Side-chain replacements in an antibody Fv against a BrnT family toxin

The target was a BrnT family toxin from Pseudomonadota: MRIESDPEKESTNKRKHGLDFSFAALVFTDPLAVTVYDRHENGEDRWHTFGEVGGYLILVVHTYPDPKVDDWVRVIGLREATPHERKRYEEGSFD

The starting Fv, numbered sequentially along each chain, was: VH: EVQLVQSGAEVKKPGESLKISCKGSGYTSIYDLDGWVRQMPGKGLEWMGIINPEFSIARYSPSFQGQVTISADKSISTAYLQWSSLKASDTAMYYCARSQTIRRPLEFWGQGTLVTVSS VL: DIQMTQSPSSLSASVGDRVTITCRASQSVSNGLNWYQQKPGKAPKLLIYAADRLESGVPSRFSGSGSGTDFTLTISSLQPEDFATYYCQQDSGRRLTFGQGTKVEVK

Computed backbone of the complex, before any changes:
């Protein structure tokens, strides 16, 4: 798996959320990680991936630099999921 | 090419324990997953659960939660499916499958292990 | 859980026929839809993943289409080795679920 990020966005995210982008790699190790489409912005599609790391549910905001390459992602944000998002994740039903 | 080799067929009585195995070539990354699929005689495919062997993170279908244990030994590239007390209704073919992509298609399949549980 | 419903449950066809099998999800699975072939006494084999991507080594007569809730597997010209049962399966990051299968039999 190939994970990319913008160093400036990584620095901004760490100040705002206290989380290092290195956690993104671990989010994708959750066997039940959930990826949902977010929106089209700045000429590219944004996705949300939710996965558990050490008992915490983490949201990765990312793009696919090449949509035909499934294991290549570019991380643009990373934060802990809200209680509402946790409930949806645990119910196993996103729509 | 990945080849998954499962342990041989089993004939058991109700109440007995059983652990079947699925061995493949070495795992390629920390994202590799092993899944288990049941096929009852003459029926379709049912997903039982999945494990990340690097971290031993197992997840189960609701129908199988508490009924079986999925485990792995990453040092020998082997996943396991285990019952503490078999029932006659556990008679089925059991397949393992491996995913090596984050989109988790069941890319590679073992040959199956037939489990027969009868008095 | 997301329910996957295949149509038809079985069909009879001749070599050379164009065969179409459909799969409907109870809620959107985006493009997280795979197709498998299973012959009697054999393990399933992955044919199509991500709705329309052909797995390596699978003949080009197989194709997949659709997104969201409605998906189709097409065999453009049925061959003798294509008589089998076909399953759809969703993997959109939720619990994996299979369709009930479609048996393709010789006419």
């Amino acid at each position: 798996m190939r994970i990319e990020s913008d160093p400036e966005k990584e620095s901004t995210n760490k100040r705002k959320h206290g989380l290092d982008f290195s956690f993104a790699a671990l989010v994708f190790t959750d066997p039940l990680a959930v990826t949902v489409y977010d929106r089209h912005e700045n000429g590219e599609d944004r996705w949300h991936t939710f996965g558990e790391v050490g008992g915490y549910l983490i949201l990765v905001v990312h793009t696919y630099p090449d949509p035909k390459v499934d294991d290549w992602v570019r991380v643009i944000g990373l934060r802990e999921a809200t209680p509402h998002e946790r409930k949806r994740y645990e119910e196993g039903s996103f729509d | 090419e990945v080849q998954l080799v499962q342990s041989g067929a089993e004939v058991k009585k109700p109440g007995e324990s059983l652990k079947i195995s699925c061995k493949g070539s070495g795992y390629t990354s920390i994202y590799d997953l092993d899944g288990w699929v049941r096929q009852m005689p003459g029926k379709g495919l049912e997903w039982m659960g999945i494990i990340n062997p690097e971290f031993s993170i197992a997840r189960y279908s609701p129908s199988f939660q508490g009924q079986v244990t999925i485990s792995a030994d990453k040092s020998i590239s082997t996943a396991y499916l285990q019952w503490s007390s078999l029932k006659a209704s556990d008679t089925a073919m059991y397949y393992c499958a491996r995913s090596q992509t984050i989109r988790r298609p069941l890319e590679f399949w073992g040959q199956g292990t037939l489990v027969t549980v009868s008095s | 859980d997301i329910q996957m419903t295949q149509s038809p449950s079985s069909l009879s066809a001749s070599v050379g026929d164009r065969v179409t099998i459909t799969c409907r999800a109870s809620q959107s699975v985006s493009n997280g839809l795979n197709w498998y072939q299973q012959k009697p006494g054999k393990a399933p084999k992955l044919l199509i993943y991500a709705a329309d991507r052909l797995e390596s080594g699978v003949p080009s007569r197989f194709s997949g289409s659709g997104s969201g809730t409605d998906f189709t597997l097409t065999i453009s010209s049925l061959q003798p080795e294509d008589f089998a049962t076909y399953y759809c399966q969703q993997d959109s990051g939720r619990r994996l679920t299979f369709g009930q299968g479609t048996k393709v039999e010789v006419k």

All structures and binding outcomes here were computed by prediction, and none was measured experimentally.

The first candidate, heavy-chain L33F+P105K, was predicted to bind more tightly than the starting Fv. In CDR-H1, L33 had touched only target P31, whereas the larger phenylalanine also covered T29. Light-chain S30 gained contact with target W47, and light-chain S92 formed hydrogen bonds to target T35. Neither residue at heavy-chain 105 engaged the target consistently, so the phenylalanine was the likelier cause, though it was not tested alone. This candidate became the template, the basis for further replacements.

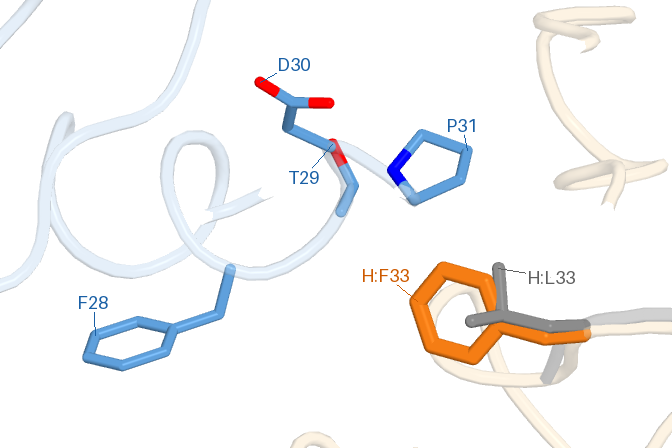
Heavy-chain L33F beside target F28, T29, D30 and P31, with the old side chain gray, the new one orange and target residues blue. Here and below, any dashes link polar atoms that lie close in one sampled model; the text counts only contacts that most of the models share.

Heavy-chain N52Y + light-chain R53W was predicted to destabilize the complex greatly. N52 had hydrogen-bonded to the target's T29 backbone, while R53 had bonded to its P67 backbone and formed a salt bridge with D70. The variant could not be placed reliably. Bulky rings may have suited these polar sites poorly, but neither replacement could be blamed individually.

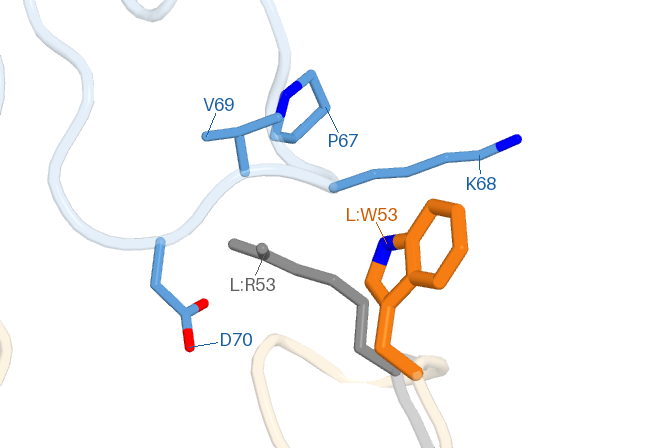
Light-chain R53W near target P67, K68 and D70, with the variant laid onto the earlier pose.

With heavy-chain Y31R+R59Y, the modelled interaction became far weaker. Y31 had rested against target M1, A25, F28 and T29 and hydrogen-bonded to the A25 backbone, while R59 had paired with target E52. No dependable binding arrangement emerged, perhaps because the pair put charge on a largely nonpolar patch and removed it from a salt bridge.

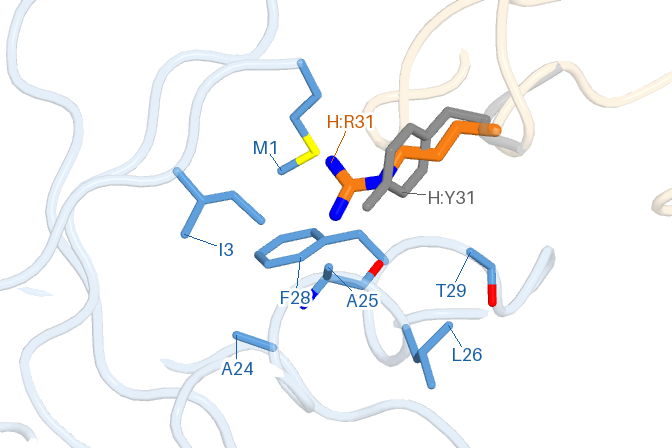
Heavy-chain Y31R near target M1, A25, F28 and T29, with the variant laid onto the earlier pose.

Heavy-chain I102H, in CDR-H3, was predicted to bind more weakly. The isoleucine had touched target M1, F28 and D71, with a backbone hydrogen bond to D71. Histidine kept F28 but otherwise shifted to target T35, Y64 and D70. Its new hydrogen bond to Y64 apparently did not offset the losses, which included the salt bridges of heavy-chain R59 and light-chain R53.

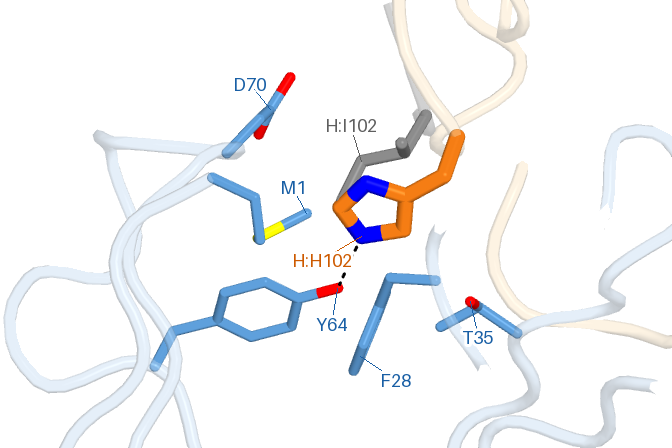
Heavy-chain I102H among target M1, F28, T35, Y64 and D70, with the old binder laid onto the new pose.

Light-chain R94P+R95I left predicted binding about the same. In CDR-L3, proline retained R94's contacts with target V34, Y89 and G92 but gave up L32, the hydrogen bonds and a salt bridge to E90. Position 95 contributed little before or after. Heavy-chain R59 gained a salt bridge to target D30, which may have helped to balance the losses. The template was kept.

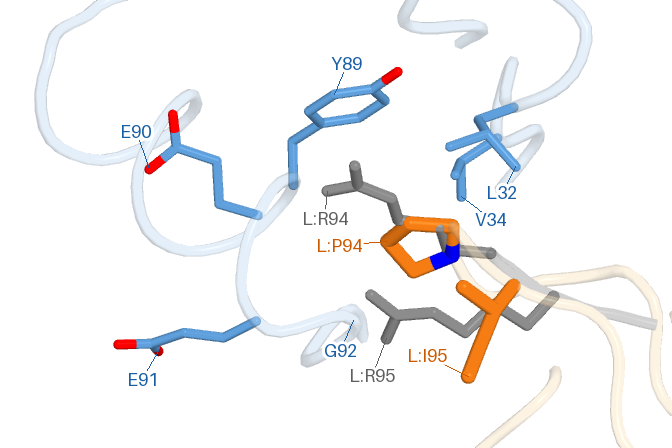
Light-chain R94P+R95I beside target L32, V34, Y89, E90 and G92.

Heavy-chain Y31W made the modelled interaction much weaker. Tryptophan covered the same target residues as tyrosine and added I3, but the hydrogen bond to A25 disappeared. So did the bonds from heavy-chain I102 to target D71 and from light-chain S92 to target T35. The larger ring may have disturbed the wider fit.

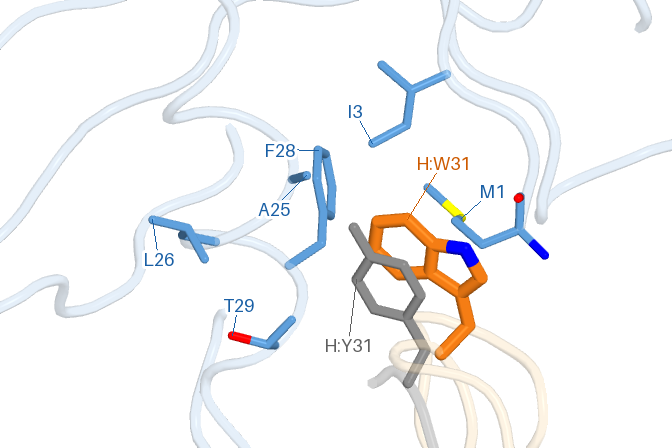
Heavy-chain Y31W against target M1, I3, A25, F28 and T29.

Predicted stability hardly changed with heavy-chain R103Q. Arginine and glutamine alike only grazed target D71, suggesting that the charge did little in this template, which stayed in use.

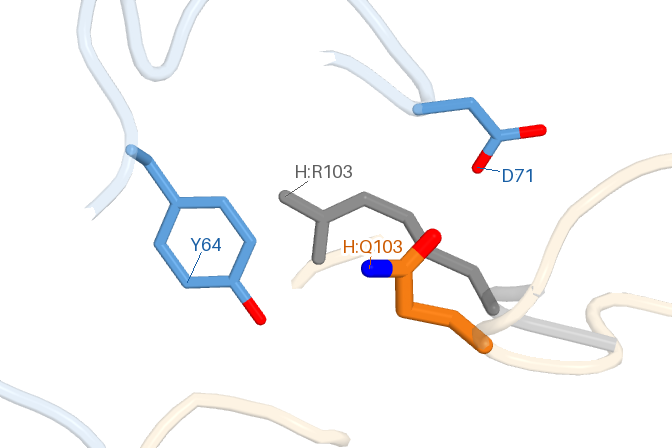
Heavy-chain R103Q near target Y64 and D71.

The framework replacement light-chain Y49H was predicted to bind about as tightly as the template. Histidine turned a faint contact with target D70 into a hydrogen bond, but this brought no evident benefit and was not carried forward.

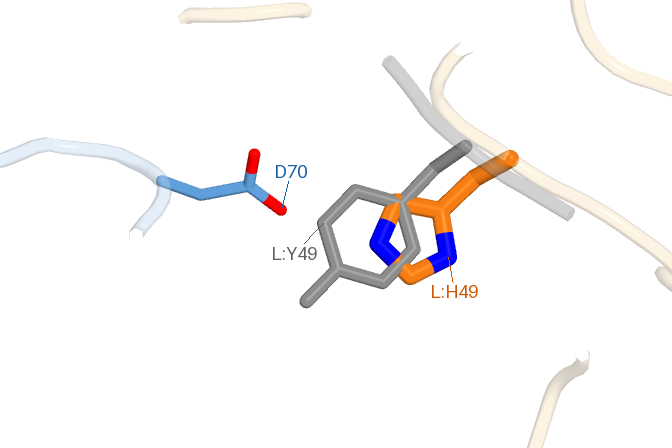
Light-chain Y49H beside target D70.

Heavy-chain I102P was predicted to destabilize the complex. Proline still touched target M1 and F28, but it has no backbone NH to donate, and the bond to D71 was gone. Light-chain S30 also lost contact with target W47. Since histidine had lost the D71 bond too, that bond probably mattered.

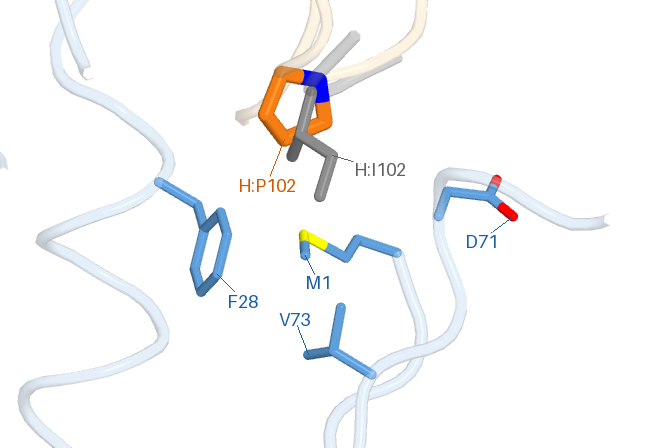
Heavy-chain I102P near target M1, F28 and D71.

With light-chain S30M, the modelled interaction grew stronger. In CDR-L1, serine had touched target W47, whereas methionine lightly brushed T35, V36, Y37 and W47. A longer nonpolar side chain plausibly suited this strand surface, although such faint contacts explained the gain only partly, and light-chain S92 lost its bonds to T35. This candidate became the template.

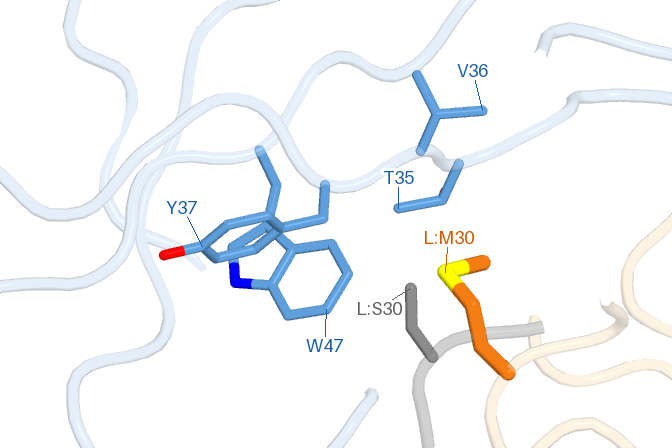
Light-chain S30M beside target T35, V36, Y37 and W47.

Heavy-chain I50R was predicted to bind far more weakly. The isoleucine in CDR-H2 had lain against target P31, and with arginine the complex had no trustworthy arrangement. A long, charged side chain was probably hard to accommodate against that nonpolar ring.

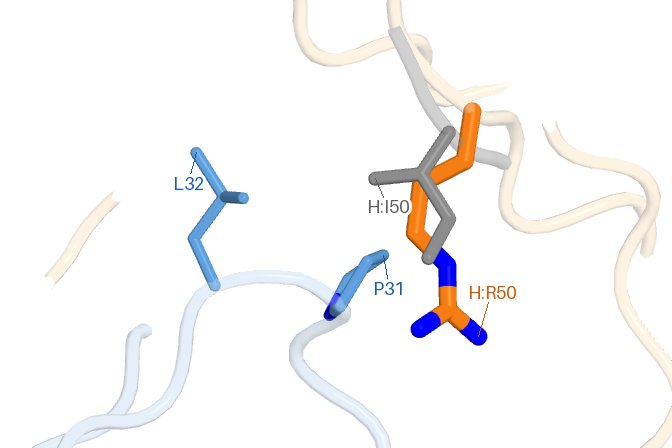
Heavy-chain I50R near target P31 and L32, with the variant laid onto the earlier pose.

For heavy-chain I51F + light-chain S92R, the prediction was a severely destabilized complex. I51 had only skimmed target P31, as S92 had target V34, yet the variant's placement became uncertain. Those slight contacts did not explain the result, though either larger side chain might have caused crowding.

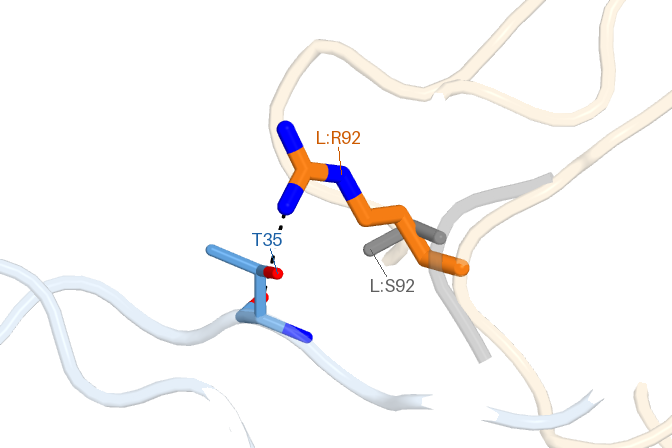
Light-chain S92R near target T35.

The modelled interaction weakened sharply with heavy-chain Y31W+R104S. Tryptophan again reached target I3 and this time kept the A25 hydrogen bond. Serine gave up R104's light contacts with target P31, L32 and A33, and light-chain R53 lost its salt bridge to target D70. Y31W had been very costly alone, so the effect of R104S remained unclear.

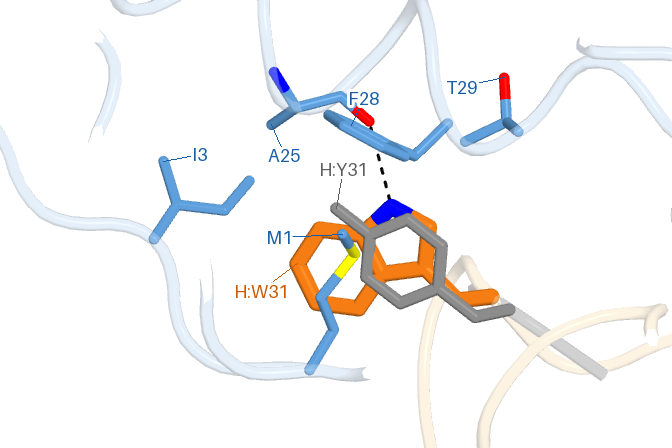
Heavy-chain Y31W beside target M1, I3, A25, F28 and T29.

Light-chain R95Y was predicted to stabilize the complex. Arginine had hovered at the edge of target E90, E91 and G92, whereas tyrosine settled against target L32, which heavy-chain W47 no longer touched. Heavy-chain F33 also gained target D30. The ring probably covered the leucine well, a contact that the earlier isoleucine had not made. This candidate became the template.

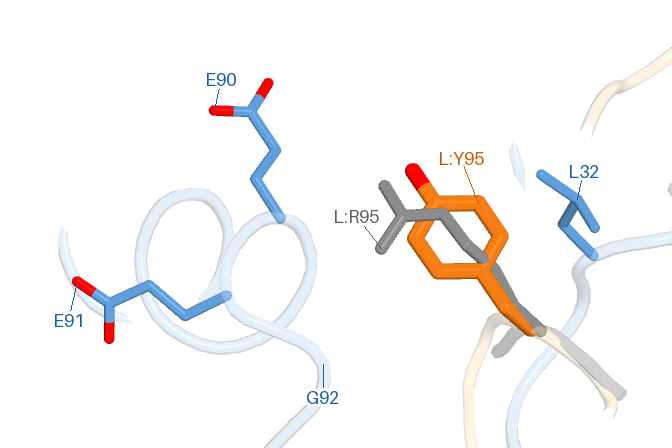
Light-chain R95Y near target L32, E90, E91 and G92.

Heavy-chain F33M left the modelled interaction essentially unchanged. Methionine lost target D30 but held T29 and P31, while heavy-chain R59 switched its salt bridge from target E52 to D30. Spanning T29 and P31 therefore seemed to matter more than having a ring. The template kept F33.

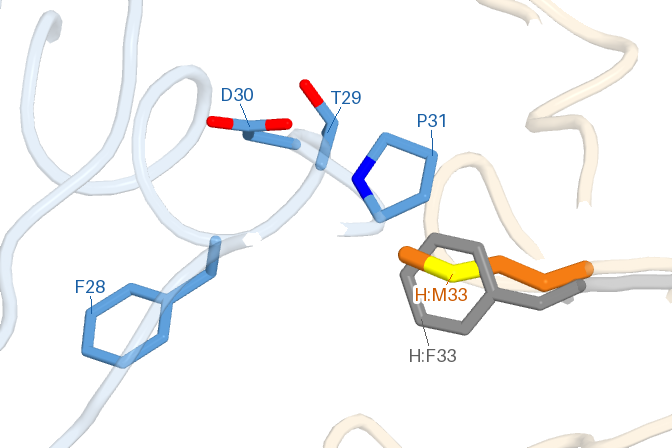
Heavy-chain F33M beside target F28, T29, D30 and P31.

Heavy-chain R103Y + light-chain G93I was predicted to bind much more weakly. In this template R103 formed a salt bridge with target D70, which tyrosine could touch but not pair with by charge. G93 had grazed target V34, while isoleucine met target G92, and light-chain Q27 lost its hydrogen bond to target S93. Since R103Q had been tolerated earlier, bulk at either site may have mattered more than charge, but the two replacements were not separated.

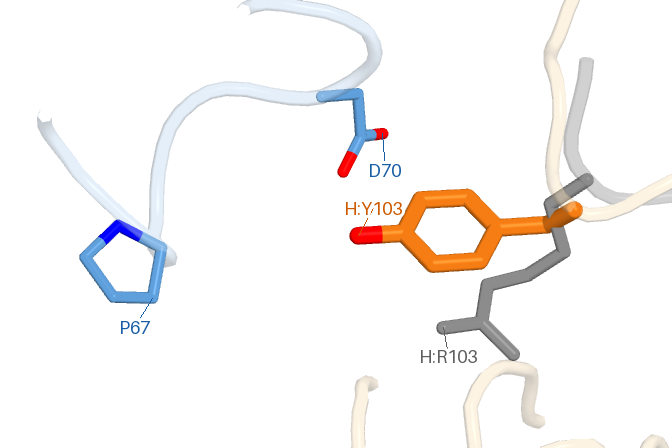
Heavy-chain R103Y near target P67 and D70.

The best design combined heavy-chain L33F+P105K with light-chain S30M+R95Y, and was predicted to bind far more tightly than the start, with a confidently modelled interface: VH: EVQLVQSGAEVKKPGESLKISCKGSGYTSIYDFDGWVRQMPGKGLEWMGIINPEFSIARYSPSFQGQVTISADKSISTAYLQWSSLKASDTAMYYCARSQTIRRKLEFWGQGTLVTVSS VL: DIQMTQSPSSLSASVGDRVTITCRASQSVMNGLNWYQQKPGKAPKLLIYAADRLESGVPSRFSGSGSGTDFTLTISSLQPEDFATYYCQQDSGRYLTFGQGTKVEVK

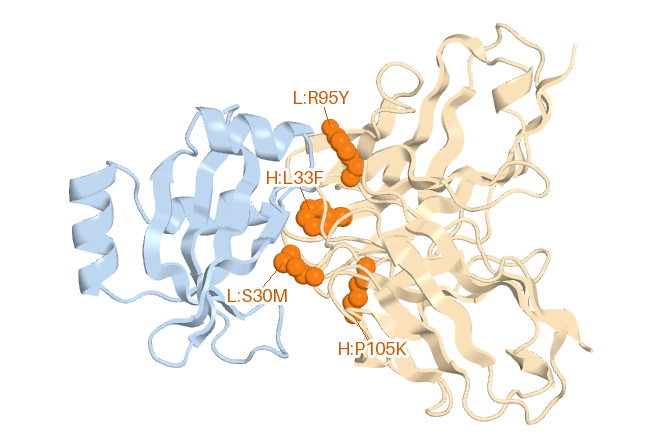
The whole final complex, with the target pale blue, the binder pale orange and side chains that differ from the start as orange spheres.

Overall, the predictions favored close, largely nonpolar coverage of the target's M1, F28, T29, P31 and L32. On the heavy chain, that meant tyrosine at 31, phenylalanine or methionine at 33, isoleucine at 50, and isoleucine at 102 with its backbone bond to target D71. On the light chain, they favored tyrosine at 95 against target L32, and methionine at 30, which in the final model lay against target V36, Y37 and W47.

The best design also kept heavy-chain N52 bonded to the target's T29 backbone, and heavy-chain R59 and light-chain R53 paired with target E52 and D70 respectively, although none of these was tested alone. The predictions argued against tryptophan at heavy-chain 31, arginine at heavy-chain 50, and histidine or proline at heavy-chain 102. Less certainly, they also disfavored bulky replacements at light-chain 92 and 93.